The target is the Stage 0 sporulation protein A homolog from Heliobacterium.

Target sequence: MPKKVLIVDNSQFMRLLLKKMLIGTEYVVHEASSGSEAIYLWKSIQPDIATVDISMPEMDGFETIKAIKVLYPGAKIIVCSARNHESTVDDALRAGAVDYLVKPITKEKLLSMLKKIL

Starting minibinder sequence: SDEEDEEFLALFRRKIDKSKHGDPEELREIRLYLRQFRKEDPDNEEAKELLAEVEEALEELEKKQ

Backbone model:
């Protein structure tokens, strides 16, 4: 079965960027534009991993991670953060993320992370 | 798809317009992403124009430092 990646970000730019990085790979991509949409979709999609962006000011990425981990304790979540938010690494891991990526995110970084975790 | 590419390039335009008089780190990030896009579609004239615009904006911001 192909691995399913859920991209959670309120930015259409970031969702398209990450989706395009995964075109032509073994991954099947799904998108959510909010934490509540991600939680809703998790039940039907059962993604193998999600990326959750905490860099955007309108999105509460930490609360999204916590909510998903409460409902799905085995959920694998990578946090994406801006380069000036490195102090949030420990907060992301405490919220239940398995790892994090600092922007800018390249195709190589994303694929290496997915291969490591999956 | 061509429709997703057009939408993506329009989003690049908006981000460049917001960033070109502000933080050069944002423009460097956009430049990296545009270079990735161009690797997969090297004949795209709009992407070539956007990249040139980002590079010009970076030169201007870096002169002011």
């Amino acid at each position: 079965m192909p691995k399913k990646v859920l991209i959670v970000d309120n930015s259409q730019f970031m969702r398209l960027l990450l989706k395009k990085m995964l075109i032509g790979t073994e991954y099947v991509v799904h998108e959510a534009s909010s934490g509540s949409e991600a939680i809703y979709l998790w039940k039907s999609i059962q993604p193998d991993i999600a990326t959750v962006d905490i860099s955007m000011p309108e999105m509460d990425g930490f609360e999204t991670i916590k909510a998903i981990k409460v409902l799905y304790p085995g959920a694998k979540i990578i946090v994406c953060s801006a380069r000036n938010h490195e102090s949030t690494v420990d907060d992301a891991l405490r919220a239940g993320a398995v790892d994090y990526l600092v922007k800018p995110i390249t195709k190589e970084k994303l694929l290496s992370m997915l291969k490591k975790i999956l | 798809s061509d429709e997703e590419d057009e939408e993506f390039l329009a989003l690049f335009r908006r981000k460049i317009d917001k960033s070109k008089h502000g933080d050069p780190e944002e423009l460097r990030e956009i430049r990296l992403y545009l270079r990735q896009f161009r690797k997969e579609d090297p004949d795209n004239e709009e992407a070539k124009e956007l990249l040139a615009e980002v590079e010009e904006a970076l030169e201007e911001l870096e002169k002011k430092q």

All structures and binding outcomes here are computed predictions, and none was measured in an assay.

## Round 1: Phe12→Tyr

Binder Phe12, in helix 1, rested against target Phe13. In the computational screen, mutating it to tyrosine was predicted to weaken binding greatly. No reliable pose emerged. The added hydroxyl may have been hard to accommodate in a nonpolar space. The starting design remained the template, the best design so far.

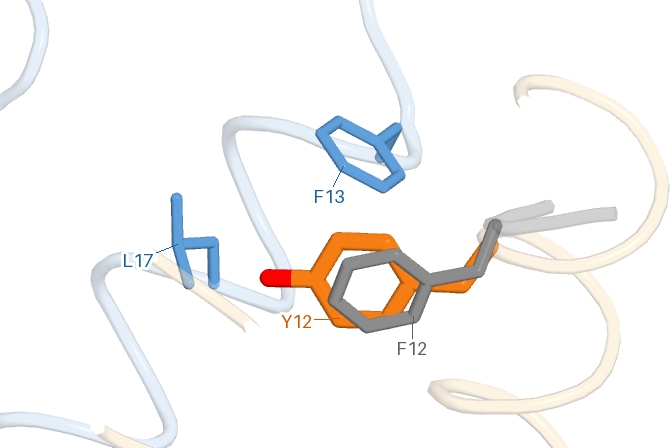
Phe12→Tyr, with the old side chain in gray, the new one in orange, and target Phe13 and Leu17 in blue. These views use one predicted model apiece and draw its polar contacts as dashes; only those that persist from model to model count as bonds in the text.

## Round 2: Asp5→Lys

Binder Asp5, in helix 1, formed a salt bridge with target Lys20. With Asp5→Lys, predicted binding weakened. The new lysine found no steady partner, and the pose shifted. Binder Glu7 left target Gln12 and Leu16 to pair with Lys20, binder Glu29 reached target Met14 and Lys103, and binder Glu4 lost target Lys19. The new contacts apparently did not repay the losses, and the template stayed.

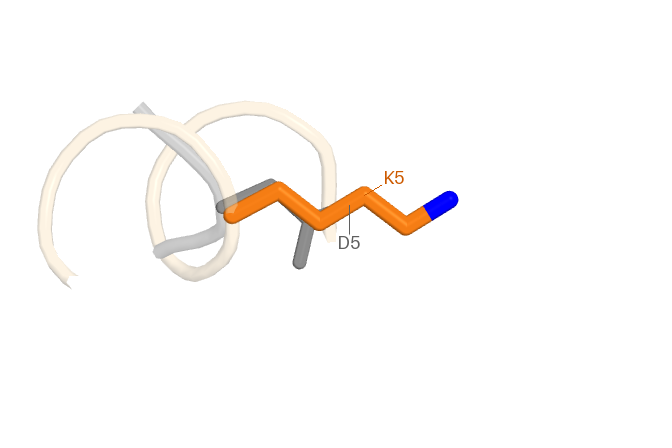
Asp5→Lys, with the old binder laid onto the new pose and no target residue close enough to draw.

## Round 3: Glu29→Gln

Binder Glu29, in helix 2, lay against target Pro104. The prediction flagged Glu29→Gln for a possible loss of affinity. The variant could not be placed with confidence and was dropped. Glutamine keeps the size but removes the charge, which may have helped to orient this template.

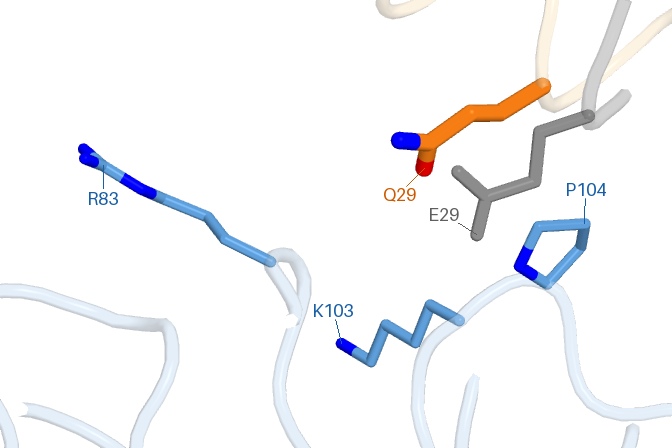
Glu29→Gln with target Arg83, Lys103 and Pro104.

## Round 4: Tyr33→Leu

Binder Tyr33, in helix 2, touched target Phe13, Leu17 and Pro104 and hydrogen-bonded to the backbone of Ile105. For the Tyr33→Leu variant, predicted affinity fell far below the template's. Its pose was uncertain. Leucine has neither a ring nor a polar tip, so it probably could not span the patch or replace the hydrogen bond.

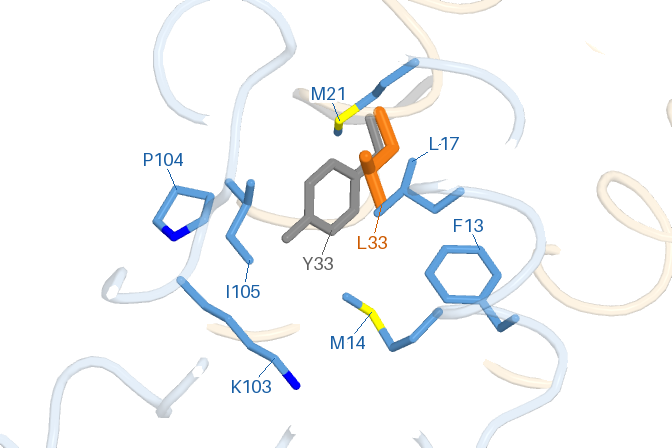
Tyr33→Leu laid onto the earlier pose, with target residues including Phe13, Leu17, Pro104 and Ile105.

## Round 5: Glu40→Tyr

Binder Glu40, in helix 2, made a salt bridge with target Lys107. The bottom line on Glu40→Tyr was much poorer predicted binding. There was no dependable pose to inspect, but trading a charge partner for a bulky neutral ring was a plausible cause. The template kept Glu40.

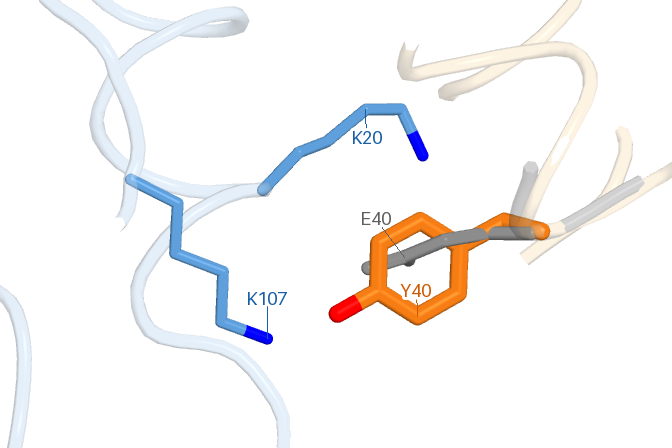
Glu40→Tyr laid onto the earlier pose, with target Lys20 and Lys107.

## Round 6: Phe12→Met, Tyr33→Trp and Glu40→Asp

Binder Phe12 and Tyr33 shared target Phe13, with the tyrosine also reaching target Leu17, Pro104 and Ile105, while binder Glu40 paired with target Lys107. Bearing all three mutations, the binder was predicted to bind far less strongly. It had no trustworthy pose and was set aside. Each swap kept the broad chemistry but altered shape or reach, and none could be blamed individually.

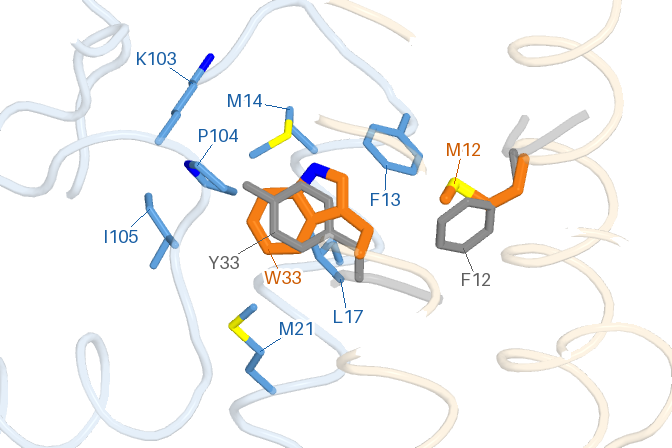
Tyr33→Trp and Phe12→Met, with target residues including Phe13, Leu17 and Pro104.

## Round 7: Leu32→Gln

Binder Leu32, in helix 2, sat against Pro104 in a target loop. The screen predicted that Leu32→Gln would weaken binding. The pose was unresolved, though a polar amide would likely suit the proline's nonpolar ring less well. The template was unchanged.

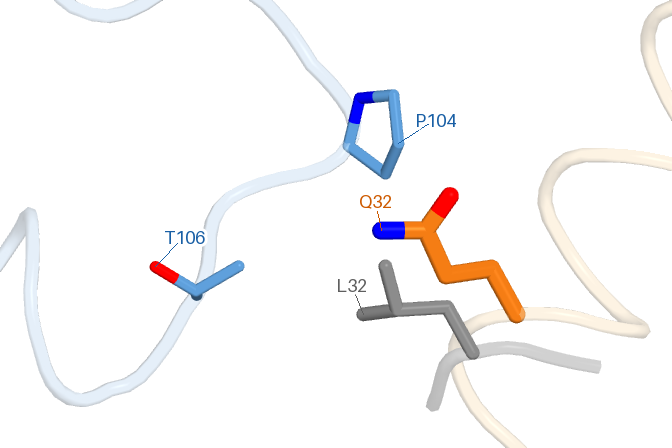
Leu32→Gln with target Pro104 and Thr106.

## Round 8: Glu26→Arg

Binder Glu26, in helix 2, had no steady contact with the target. With Glu26→Arg, modelled binding weakened sharply. No convincing pose was found, and the contacts did not explain the loss. Repulsion from nearby target Arg83 was one possibility. Glu26 stayed.

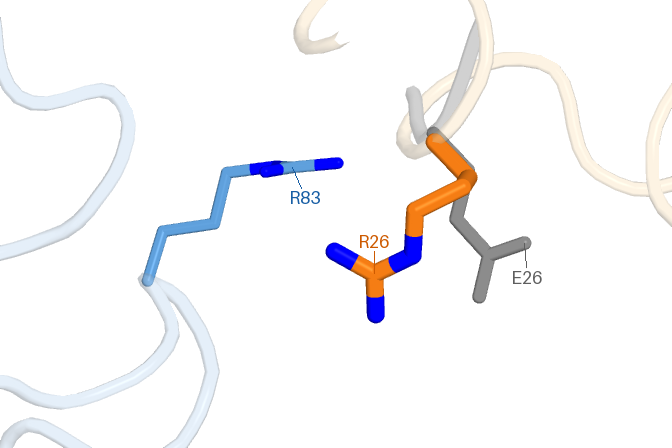
Glu26→Arg laid onto the earlier pose, with target Arg83.

## Round 9: Leu32→Ile

Binder Leu32, resting on target Pro104, was next replaced by its isomer. The prediction flagged Leu32→Ile for a possible large gain in affinity. Ile32 kept the proline contact, and neighboring binder Tyr33 now also packed against target Ile105. Branching closer to the backbone may have seated helix 2 more snugly on the target loop while keeping the contact nonpolar. This variant became the template.

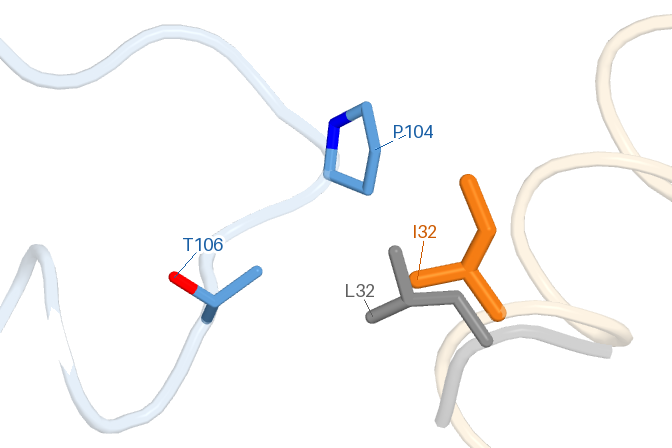
Leu32→Ile with target Pro104 and Thr106.

## Round 10: Tyr33→His

Binder Tyr33 now touched target Phe13, Leu17, Pro104 and Ile105, and still made its backbone hydrogen bond. For the Tyr33→His variant, computed affinity dropped steeply relative to the template. No reliable pose emerged. In this setting, the smaller ring may have been too short to do tyrosine's job, and the mutation was not kept.

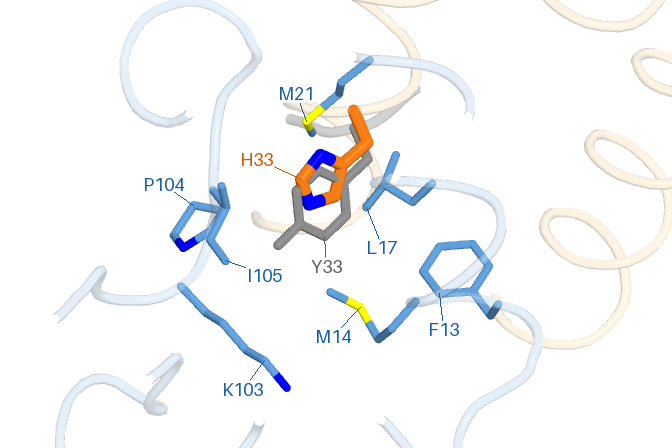
Tyr33→His, with target residues including Phe13, Leu17, Pro104 and Ile105.

## Round 11: Ile30→Val

Binder Ile30, in helix 2, made no lasting target contact. The verdict on Ile30→Val was poorer predicted binding. Valine made no steady contact either, so the interface offered no explanation, though losing a methyl group might have loosened the binder's own packing. The template retained Ile30.

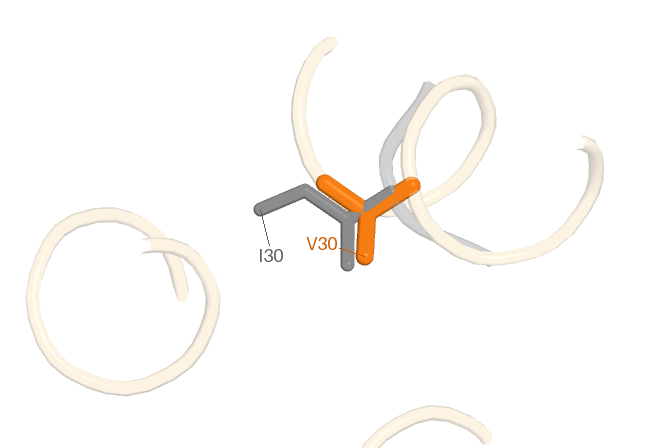
Ile30→Val, with no target residue close enough to draw.

## Round 12: Pro24→Ile, Tyr33→His and Gln36→His

In binder helix 2, Pro24 had no steady target partner, Tyr33 spanned the patch from target Phe13 to Ile105, and Gln36 hydrogen-bonded to the backbone of target Lys107. Carrying the three mutations, the binder was predicted to bind more strongly, and it became the template.

The pose shifted. His33 kept the tyrosine's contacts, including the hydrogen bond, and added target Met14 and Lys103. His36 lay against target Pro104 and Thr106, while Ile24 made no steady contact. In helix 1, binder Glu4 switched from target Lys19 to Lys107, Phe8 gained target Met21, and Leu11 gained target Leu17. Binder Asp5 lost its salt bridge to target Lys20, and Glu7 its hydrogen bond to target Gln12.

No single mutation could take the credit. Since Tyr33→His had fared badly alone, its companions probably allowed a pose that suited the smaller ring. A mutation's value can depend on its surroundings.

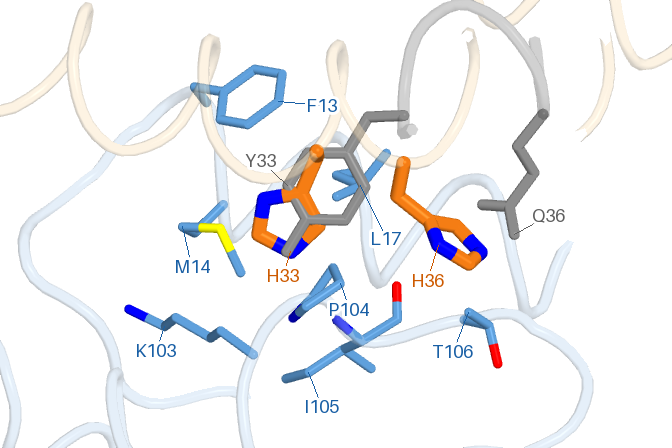
Tyr33→His and Gln36→His, with target residues including Phe13, Met14, Pro104 and Thr106.

## Round 13: Lys15→Met

Binder Lys15, in helix 1, lay against target Gln12 and Phe13 and hydrogen-bonded to the glutamine. In the screen, Lys15→Met was predicted to strengthen binding. Methionine touched both residues without the hydrogen bond, suggesting that a long uncharged chain suited the edge of the aromatic ring. Elsewhere, binder Glu29 left target Met56, and binder Glu25 left target Pro57 and Glu58, perhaps easing repulsion between the acids. Met15 was carried forward.

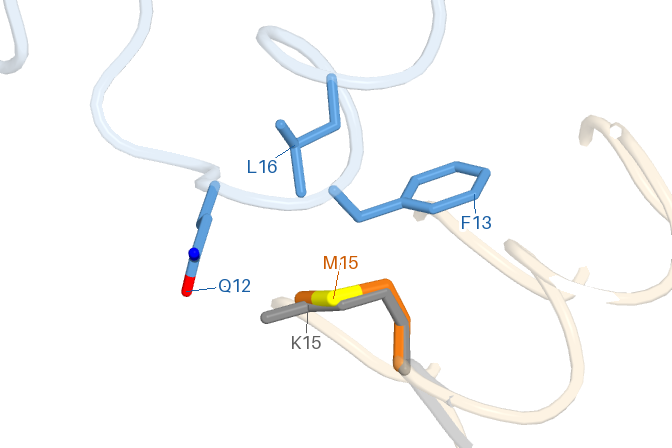
Lys15→Met with target Gln12, Phe13 and Leu16.

## Round 14: Phe8→Tyr

Binder Phe8, in helix 1, nestled against target Leu17, Lys20 and Met21. With Phe8→Tyr, predicted binding held about steady. Tyrosine kept the first two contacts and lost the methionine, so the ring itself seemed to supply most of what mattered. The template kept Phe8.

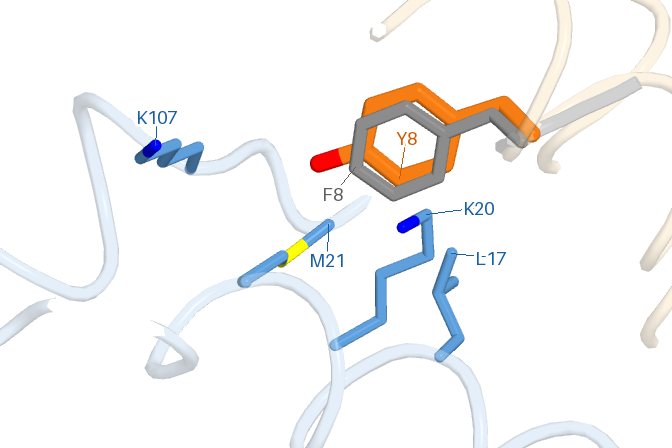
Phe8→Tyr with target Leu17, Lys20, Met21 and Lys107.

## Round 15: Glu29→Thr

Binder Glu29 now touched target Phe13 and Met14 and formed a salt bridge with Lys103, but also sat near the target's negatively charged Asp53. For the Glu29→Thr variant, expected affinity stayed roughly level with the template's. Threonine retained only the Phe13 and Met14 contacts. Losing an attraction and a repulsion together may have evened out, and Glu29 remained.

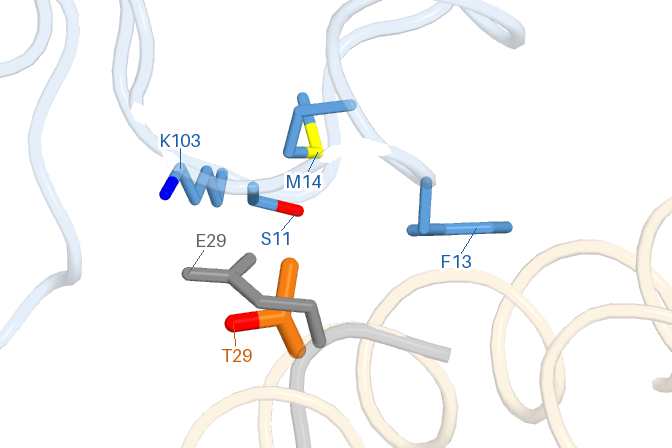
Glu29→Thr with target Ser11, Phe13, Met14 and Lys103.

## Round 16: Glu29→Leu

The same binder glutamate, paired with target Lys103, was then made nonpolar. The net prediction for Glu29→Leu was essentially unaffected binding. Leucine touched target Phe13, Met14 and Lys103, while binder Ile32 lost its contact with that lysine. In this pose, packing seemed sufficient without the charge. The template did not change.

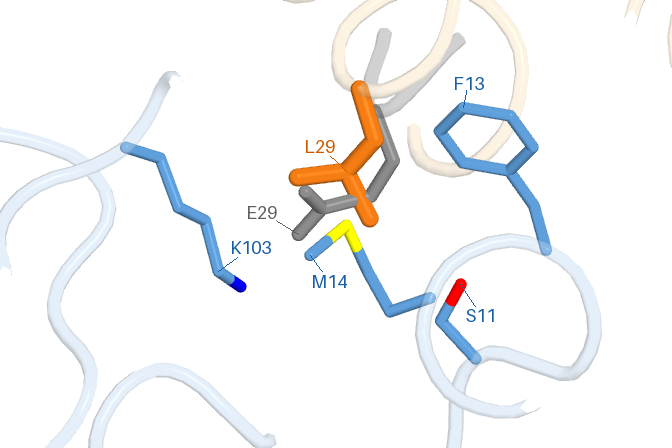
Glu29→Leu with target Ser11, Phe13, Met14 and Lys103.

## Round 17: Glu26→Lys

Binder Glu26 by now hydrogen-bonded to target Ser11 and to the backbone of Gln12 and Phe13, at the start of a target helix. The prediction flagged Glu26→Lys for a possible large loss of affinity. Lysine merely touched Ser11. Binder Glu29 gained a hydrogen bond to that serine but stopped packing against target Lys103, and His33 lost its packing against target Ile105.

Exposed backbone NH groups at the start of a helix favor a negative hydrogen-bond acceptor, which likely explained why lysine could not stand in. Glu26 was retained.

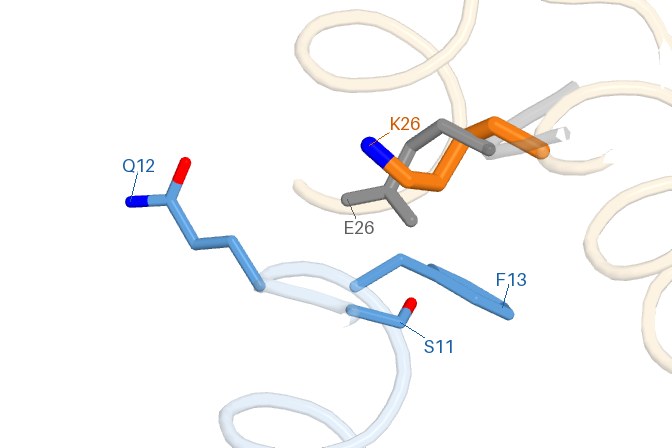
Glu26→Lys with target Ser11, Gln12 and Phe13.

## Round 18: Leu11→Ser, Phe12→Trp and Lys18→Glu

In binder helix 1, Leu11 covered target Phe13, Leu16, Leu17 and Lys20, Phe12 touched target Phe13, and Lys18 hydrogen-bonded to target Gln12. Bearing these three mutations, the binder was expected to bind much less strongly.

Binder Ser11 only grazed target Leu16 and Lys20, and Glu18 scarcely reached target Gln12, while Trp12 kept its aromatic contact. Binder Met15 gained target Leu16, and Glu7 lost target Lys20. Removing leucine's broad nonpolar surface was a plausible cause, though no variant isolated it. None of the three was kept.

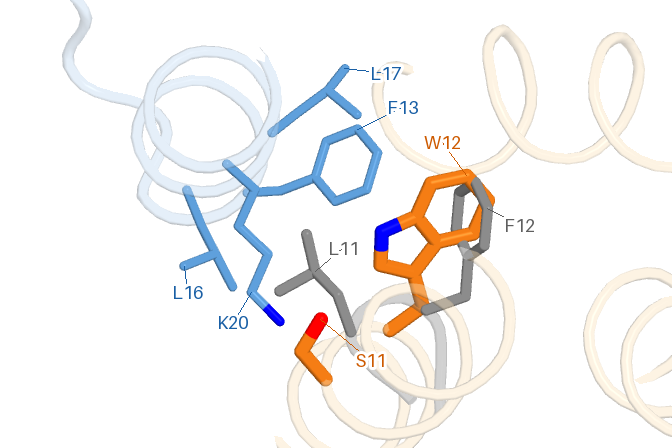
Leu11→Ser and Phe12→Trp with target Phe13, Leu16, Leu17 and Lys20.

## The final design

The best design was the template from round 13, carrying Lys15→Met, Pro24→Ile, Leu32→Ile, Tyr33→His and Gln36→His. It was predicted to bind far better than the start, with a confidently modelled interface.

Final sequence: SDEEDEEFLALFRRMIDKSKHGDIEELREIRIHLRHFRKEDPDNEEAKELLAEVEEALEELEKKQ

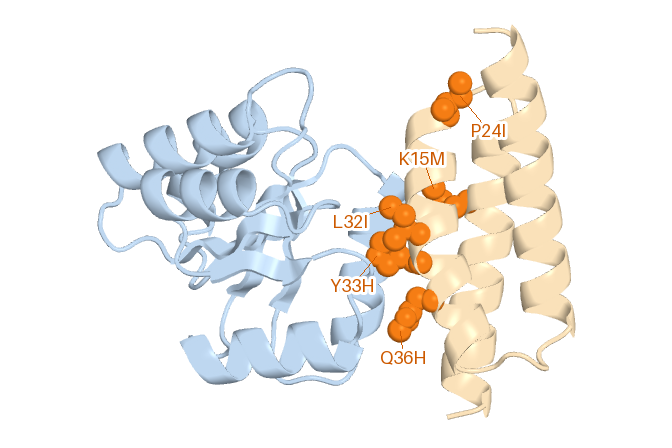
The final complex, with the target in pale blue, the binder in pale orange, and side chains that differ from the start as orange spheres.

## What this target wants from a binder

The predictions favored nonpolar cover over target Phe13, Leu16, Leu17 and Met21, supplied by binder Phe8, Leu11, Phe12, Met15 and Ile30. Position 8 accepted phenylalanine or tyrosine, and position 15 preferred methionine to lysine.

Against the target loop from Lys103 to Thr106, they favored isoleucine at binder position 32 and, at 33, a ring able to hydrogen-bond to the target backbone. Histidine served there only alongside Ile24 and His36. They also favored glutamate at binder position 26, facing target Ser11 and the adjoining helix, whereas position 29 tolerated glutamate, threonine or leucine in the final pose.

They argued against a positive charge at binder position 26 and against combining Ser11, Trp12 and Glu18. On the earlier templates, they also disfavored binder Lys5, Tyr12, Gln29, Val30, Gln32, Leu33 and Tyr40.